The target is a MobA/MobL family protein from Gammaproteobacteria, possibly a single domain of it: MATYHLSVKFGGKGQAANHADYIERKEKCRDRQDLEYSAHGNMPEWARDKPSQFWQAADQFERANGSTYRELEIALPRELTPEQRLELVQDFVRQEAGERHAWSFAIHNPKASIDGGEQPHAHIMMSQRVNDGIERTPEQYFRRYNARYPDR

The starting design is a 70-residue minibinder: MRNERFADGGVTLDEMVRLYRALAARALRDDPDADKTTTARLTAYSADLVRAARAGDEEEIERLIERHVQ

Predicted structure:
């Protein structure tokens, strides 16, 4: 019997950079050895190869009550190889985000407790800001509004 | 590769992506304002779900997910 599990959550202002570091096993999480793969895409030029700078800017410039990221967590089938898990997640992210949303993801395969065995899964962080082909500074990227027309 | 079927004579990677995308759409429907934390989960066990995924029948997939919401 195959089961399919997906969770969605959102992060608030100030939560994105630490969460991105956590899923990518960076900084304080470097000692974890369950990371299979990490990637990012659709980043603006100022963050193209530095996703941590993107999520730091999201935390810095998003509105106090705004969401800085949407996260999809996907339980992945154990019978897939690491390469097949990567292909699945890449295709899913490509279809969900298109070229419109910046994203980061990581695939983990922790050695579970006695009852669980392997539990491969993906964390996929997506910005809710839409890429529209206009170059923006970090502040402009997350504060896209005229005071007269907020959030447009 | 993409046409290889996995597990119990089951699904291709393309079919799995369709299933996960439908699950995401269902989960996001319950939180239209996306204010804080929203968690949605579907555990599905159905040959009908696999058959619908193979057919690319997105309406049937959504109908089956609606019936199996936990």
């Amino acid at each position: 019997m195959a089961t399919y599990h997906l969770s969605v959550k959102f992060g608030g202002k100030g939560q994105a950079a630490n969460h991105a570091d956590y899923i990518e096993r960076k900084e304080k999480c470097r000692d974890r050895q369950d990371l299979e793969y990490s990637a990012h895409g659709n980043m603006p030029e100022w963050a193209r190869d530095k996703p941590s700078q993107f999520w730091q800017a999201a935390d810095q410039f998003e509105r106090a009550n705004g969401s800085t990221y949407r996260e999809l967590e996907i339980a992945l089938p154990r019978e897939l190889t690491p390469e097949q898990r990567l292909e699945l997640v890449q295709d899913f992210v490509r279809q969900e985000a298109g070229e419109r949303h910046a994203w980061s993801f990581a695939i983990h395969n922790p050695k579970a407790s006695i009852d669980g065995g392997e539990q491969p899964h993906a964390h996929i962080m997506m910005s809710q800001r839409v890429n529209d082909g206009i170059e923006r500074t970090p502040e402009q990227y997350f504060r896209r509004y005229n005071a007269r027309y907020p959030d447009r | 590769m993409r046409n290889e079927r996995f597990a119990d004579g089951g699904v291709t990677l393309d079919e799995m992506v369709r299933l996960y995308r439908a699950l995401a759409a269902r989960a996001l429907r319950d939180d239209p304002d996306a204010d804080k934390t929203t968690t949605a989960r579907l555990t599905a066990y159905s040959a009908d779900l696999v058959r619908a995924a193979r057919a690319g029948d997105e309406e049937e997939i959504e109908r089956l997910i609606e019936r199996h919401v936990q």

The site combines target strands, including residues 4 to 10, with a helical face bearing Leu88 and Phe92 and the loop before it. The binder's first helix lays Leu13, Met16, Val17 and Tyr20 against this largely hydrophobic surface. All structures and binding effects here are computed, and confirming them would take experiments. Each variant makes one substitution in the baseline, the best design so far.

## Asp8→Gly

Binder Asp8 lies in a loop without lasting target contact. What does flexible glycine do here?

Result: Predicted binding is essentially unchanged, and the baseline stays. Gly8 makes no stable contact either, and binder Arg2 stops resting against target Glu87.

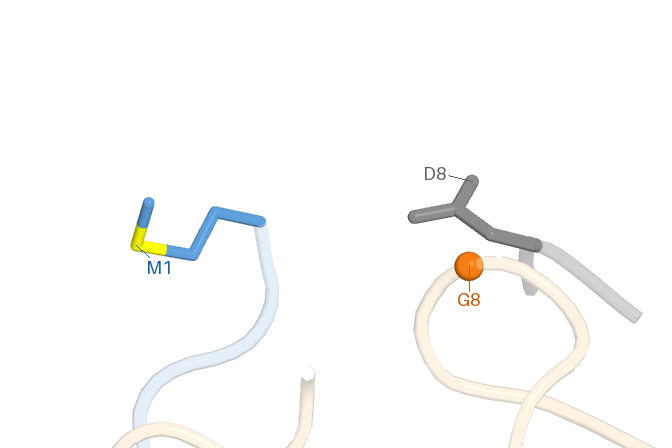
Asp8→Gly near target Met1, with the old side chain in gray, the new residue in orange and the target in blue. Each close-up shows one of several predicted models, with close polar atoms joined by dashes; only those that persist from model to model count as bonds in the text.

## Tyr20→Leu

From the binder helix, Tyr20 touches target Tyr4, Ile74, Leu88 and Phe92 and hydrogen-bonds to the Ala75 backbone. How does leucine compare?

Result: Predicted affinity holds about level, and Tyr20 stays. Leu20 keeps Tyr4, Ile74 and Phe92 but gives up Leu88 and the hydrogen bond, suggesting that hydrophobic packing suffices here.

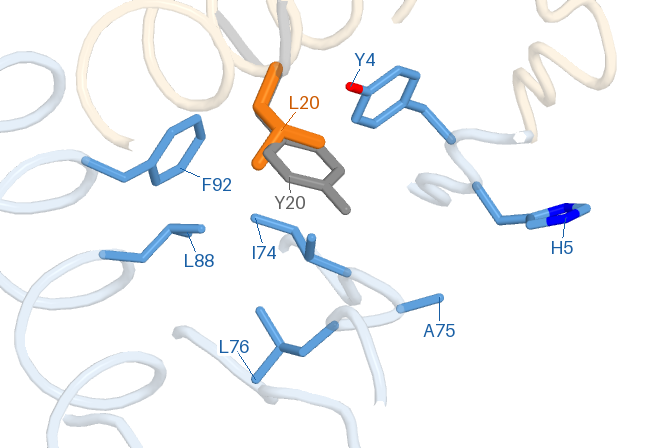
Tyr20→Leu among target Tyr4, Ile74, Ala75, Leu88 and Phe92.

## Ser46→Pro

Binder Ser46 is a loop residue with no regular target partner. What happens when proline restricts its backbone?

Result: Predicted affinity rises sharply, and this variant becomes the baseline. Pro46 has no partner either, but binder Ala40 gains a backbone hydrogen bond with target Leu6. Binder Leu13 and Val17 reach target Gln84 and Leu88 respectively, while binder Leu19 and Leu23 loosen from the target strand. Proline may stiffen the loop and help align the binder strand preceding it.

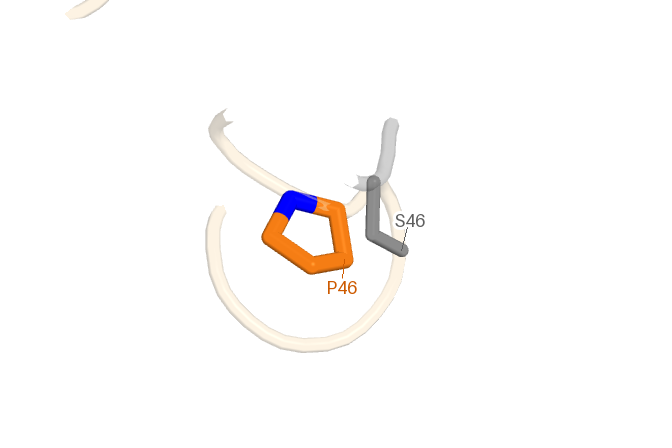
Ser46→Pro, with no target residue near enough to draw.

## Asp31→Asn

In this baseline, binder loop residue Asp31 has no persistent target contact. Does exchanging its charge for a neutral amide matter?

Result: The predicted effect is positive, and Asn31 is carried forward. It grazes target Val8 and Phe10; binder Thr39 gains contact with target His5, while binder Met1 leaves target Gln84. A neutral group plausibly sits more easily beside those nonpolar side chains.

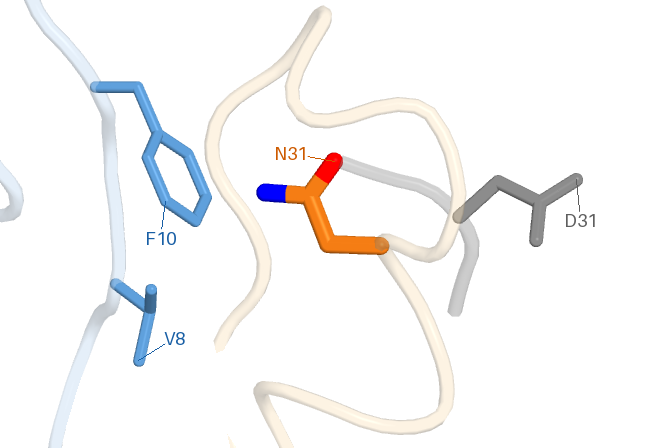
Asp31→Asn by target Val8 and Phe10, with the old binder overlaid on the new pose.

## Leu19→Ile

Leu19, in the binder helix, now lacks a steady target contact. What comes of moving its branch point closer to the backbone?

Result: The variant is about equal by the score and is not kept. Ile19 also stays clear of the target, which probably explains the tolerance.

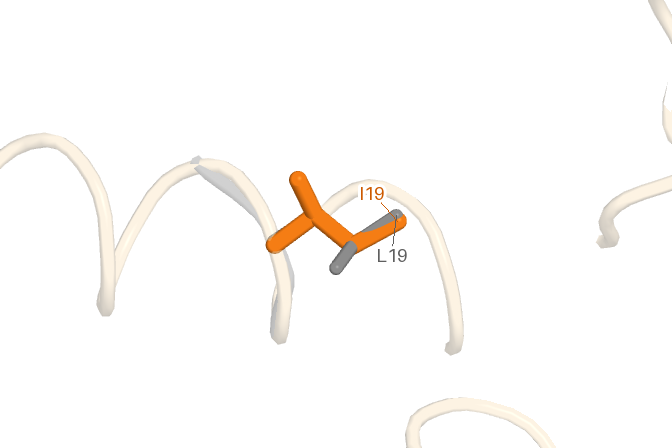
Leu19→Ile, with no target residue in drawing range.

## Thr38→Val

Binder strand residue Thr38 shares a backbone hydrogen bond with target Val8. What if a methyl replaces its hydroxyl?

Result: Predicted binding is reduced, so Thr38 remains. Val38 keeps the bond, and binder Tyr20 regains target Tyr4, so the contacts leave the decline unexplained.

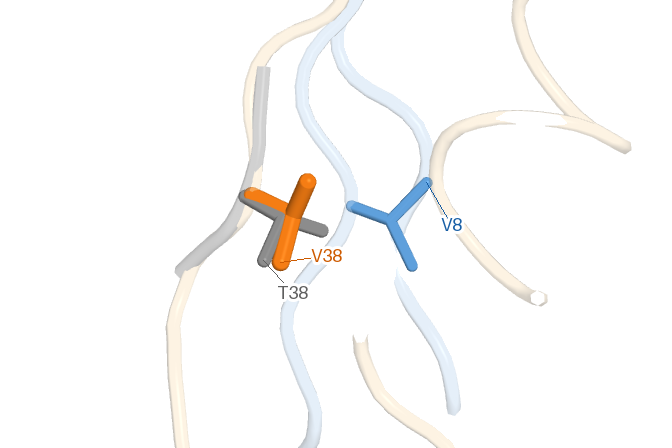
Thr38→Val opposite target Val8.

## Glu4→Gln

Glu4, in a binder loop, hydrogen-bonds to target Gln84. How does its uncharged counterpart fare?

Result: The predicted effect is neutral, leaving the baseline in place. Gln4 bonds to the same partner, so the charge appears dispensable.

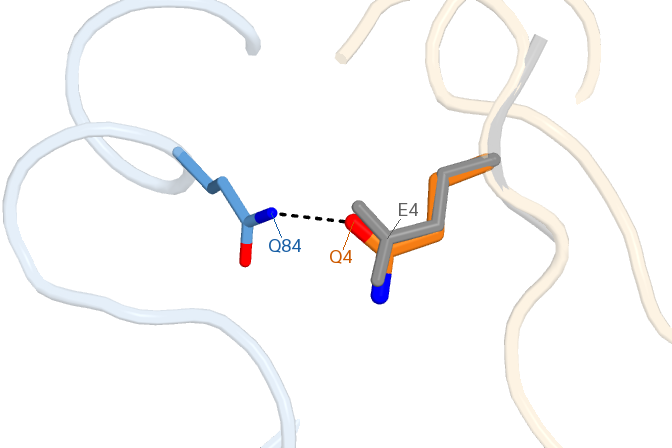
Glu4→Gln beside target Gln84.

## Lys36→Ala

Binder loop residue Lys36 brushes target Val8 and Lys9. What follows from trimming it to alanine?

Result: Predicted affinity falls steeply, and Lys36 is retained. Ala36 brushes the same residues; binder Leu13 loses target Gln84, and binder Leu23 gains target Leu6. These shifts hardly explain so large a drop, though lysine might support the loop's shape.

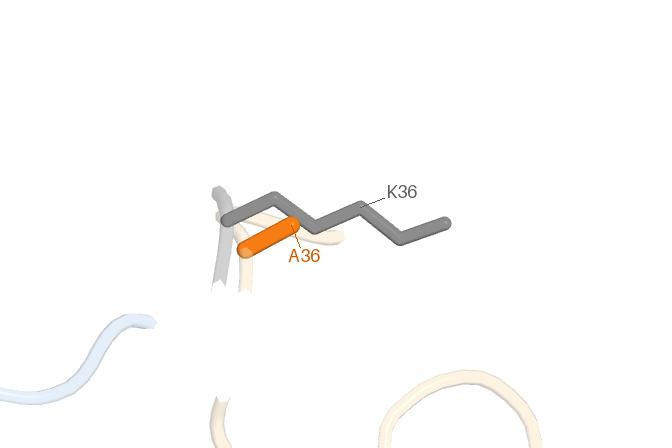
Lys36→Ala, shown without target residues.

## Ala40→Asn

In the binder strand, Ala40 pairs backbone to backbone with target Leu6. What does a larger, polar side chain do?

Result: This variant is less likely to bind, by the model, and is set aside. The pairing persists and binder Leu23 gains target Leu6, but binder Arg21 and Arg41 lose packing against target Glu96 and Thr3 respectively. Added bulk may disturb how the strand sits.

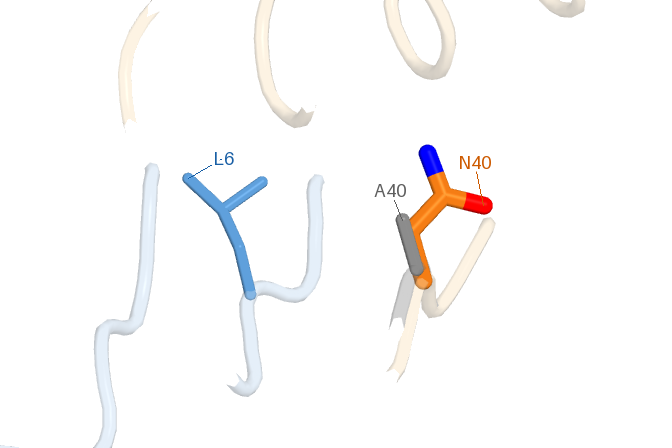
Ala40→Asn next to target Leu6.

## Tyr20→Trp

Binder Tyr20 now nestles against target Ile74, Pro77, Leu88 and Phe92, still bonded to the Ala75 backbone. How is a bigger ring received?

Result: The predicted effect is strongly negative, and tyrosine stays. Trp20 keeps those contacts and adds target Leu76, but the binder shifts: its Glu4 and Phe6 lose target Gln84, and Phe6 also loses Leu80. Since leucine is tolerated in the starting design, the pocket seems to impose an upper size limit.

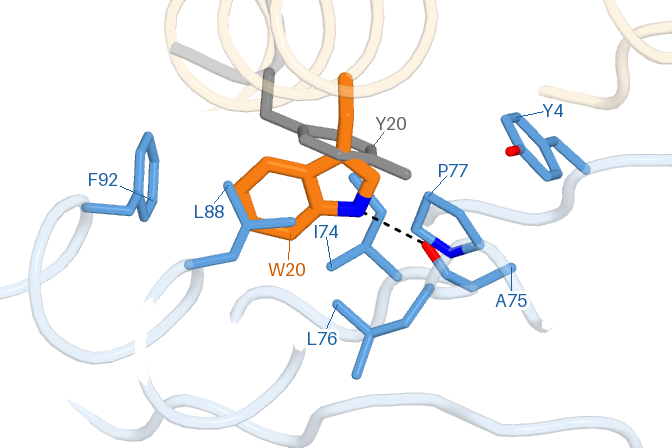
Tyr20→Trp amid target Ile74, Leu76, Pro77, Leu88 and Phe92.

## Val17→Phe

Val17, on the binder helix, meets target Leu88, Asp91 and Phe92. What would an aromatic side chain change?

Result: Predicted binding is greatly reduced, and the baseline stands. Phe17 touches Leu88 and Asp91 but not Phe92, and binder Glu4, Met16 and Arg21 also lose contacts. The ring probably crowds a closely fitted patch.

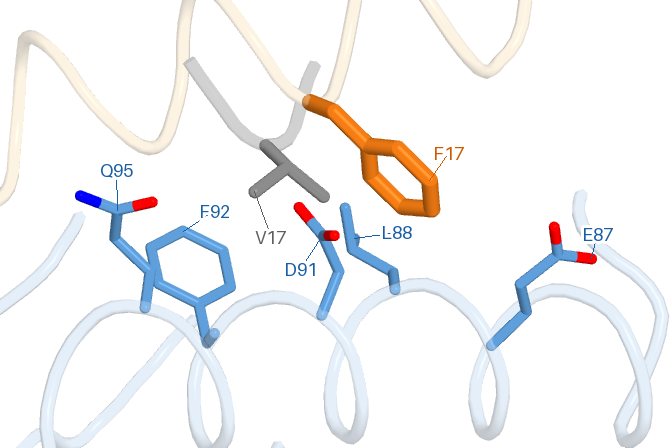
Val17→Phe facing target Leu88, Asp91 and Phe92.

## Leu23→Phe

Binder helix residue Leu23 skims target Tyr4, His5 and Leu6. What does phenylalanine's longer reach bring?

Result: The variant is far inferior by the score and is dropped. Phe23 presses against Tyr4 and Leu6, but binder Leu13, Thr39 and Arg41 lose packing with target Gln84, His5 and Thr3 respectively. Closer local contact may come at the expense of the wider fit.

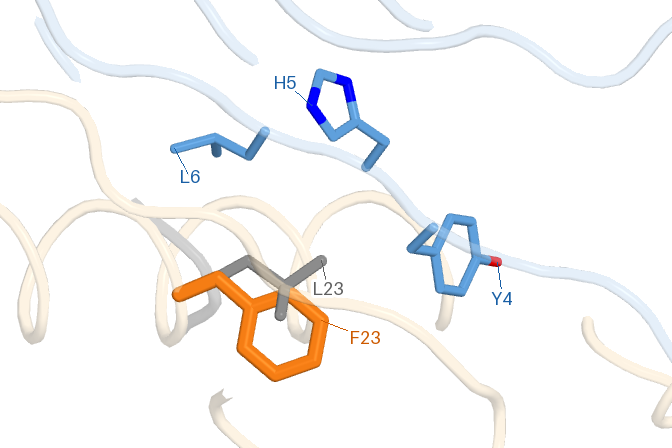
Leu23→Phe alongside target Tyr4, His5 and Leu6.

## Tyr45→Glu

Tyr45, in the loop after the binder strand, leans on target Tyr4. What if an acid replaces the ring?

Result: Predicted affinity scarcely moves, so Tyr45 stays. Glu45 touches target Met1 and hydrogen-bonds to its backbone, while binder Leu19, Tyr20 and Leu23 take up target Tyr4, perhaps compensating for the ring.

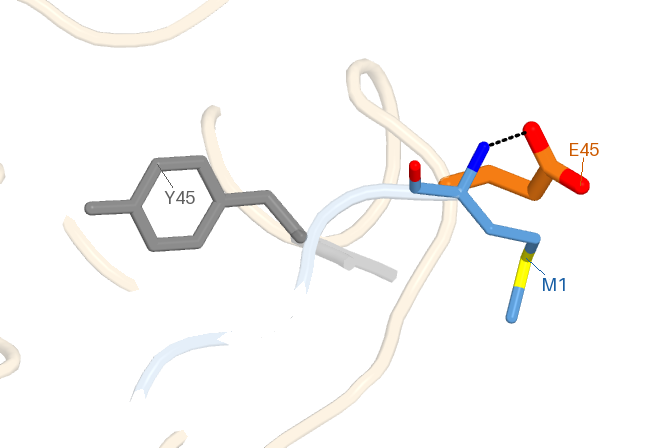
Tyr45→Glu near target Met1, with the old binder superimposed on the new pose.

## Ala40→Leu

Binder Ala40 holds target Leu6 through a backbone hydrogen bond. How does a larger, nonpolar residue perform?

Result: Predicted affinity falls, and alanine is kept. The bond survives, and binder Leu23 and Thr43 gain target Leu6 and Met1 respectively. With asparagine also unfavorable, size looks more relevant than polarity.

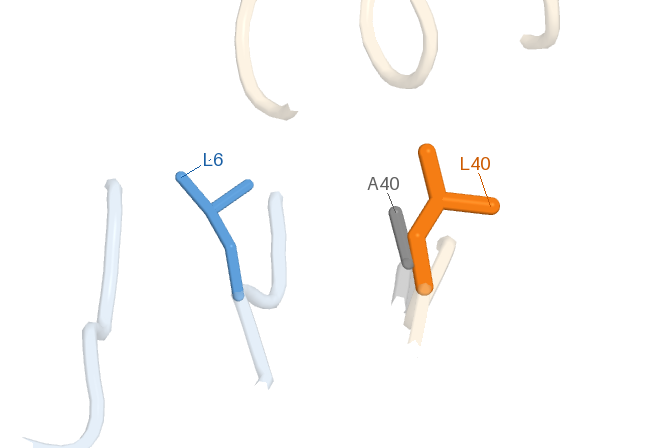
Ala40→Leu across from target Leu6.

## Leu42→Met

Binder strand residue Leu42 exchanges a backbone hydrogen bond with target Tyr4. Does unbranched methionine make a difference?

Result: By the model, the variant is less likely to bind, so Leu42 remains. The contacts are unchanged and offer no explanation.

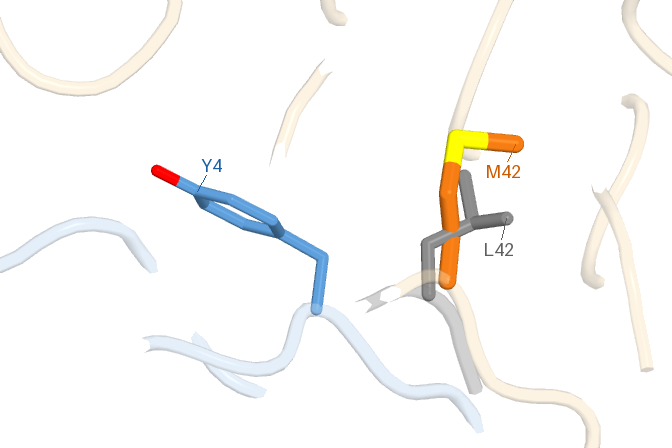
Leu42→Met beside target Tyr4.

## Arg21→Lys

Arg21, on the binder helix, lies against target Phe92, Gln95 and Glu96, hydrogen-bonding to Gln95's side chain and backbone and forming a salt bridge with Glu96. How does lysine compare?

Result: Predicted binding is about the same, and the baseline holds. Lys21 keeps Phe92 and Gln95, including the side-chain hydrogen bond, but loses Glu96 and the backbone bond. Those interactions apparently add little.

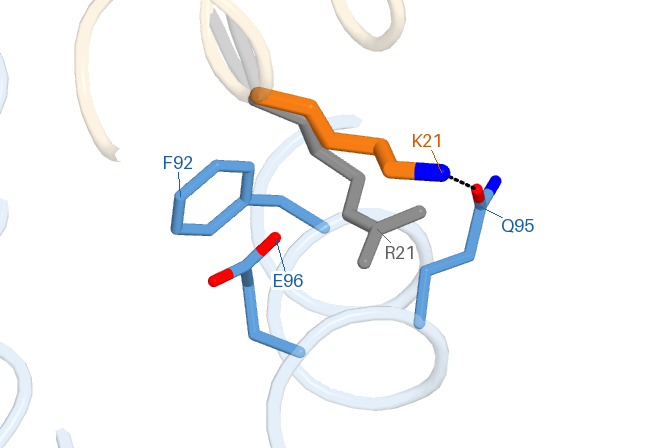
Arg21→Lys with target Phe92, Gln95 and Glu96.

## The resulting design

The best design carries Ser46→Pro and Asp31→Asn, with a confidently modelled interface and much higher predicted affinity than the start.

Its sequence is: MRNERFADGGVTLDEMVRLYRALAARALRDNPDADKTTTARLTAYPADLVRAARAGDEEEIERLIERHVQ

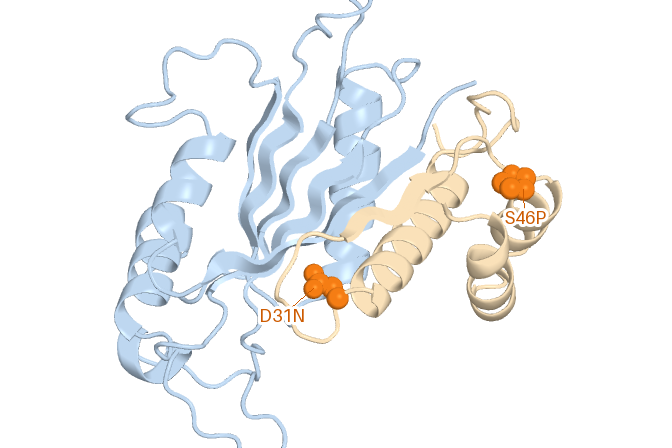
The final complex, with the target pale blue, the binder pale orange, and the Asn31 and Pro46 side chains as orange spheres.

## What does this target want from a binder?

The predictions favor a hydrophobic helix face, binder Leu13, Met16, Val17 and Tyr20, over the patch around target Leu80, Leu88 and Phe92. Position 20 accepts tyrosine or leucine, and position 21 accepts arginine or lysine reaching target Phe92 and Gln95.

They also favor a binder strand whose Thr38, Ala40 and Leu42 pair through the backbone with target Val8, Leu6 and Tyr4. Threonine is preferred to valine at 38, a small side chain at 40, and leucine to methionine at 42. In the flanking binder loops, neutral Asn31, Lys36 and rigid Pro46 are favored despite little or no direct contact.

The main thing to avoid is extra bulk at binder positions 17, 20, 23 and 40, where every enlargement tried lowers predicted affinity, even when it creates new contacts.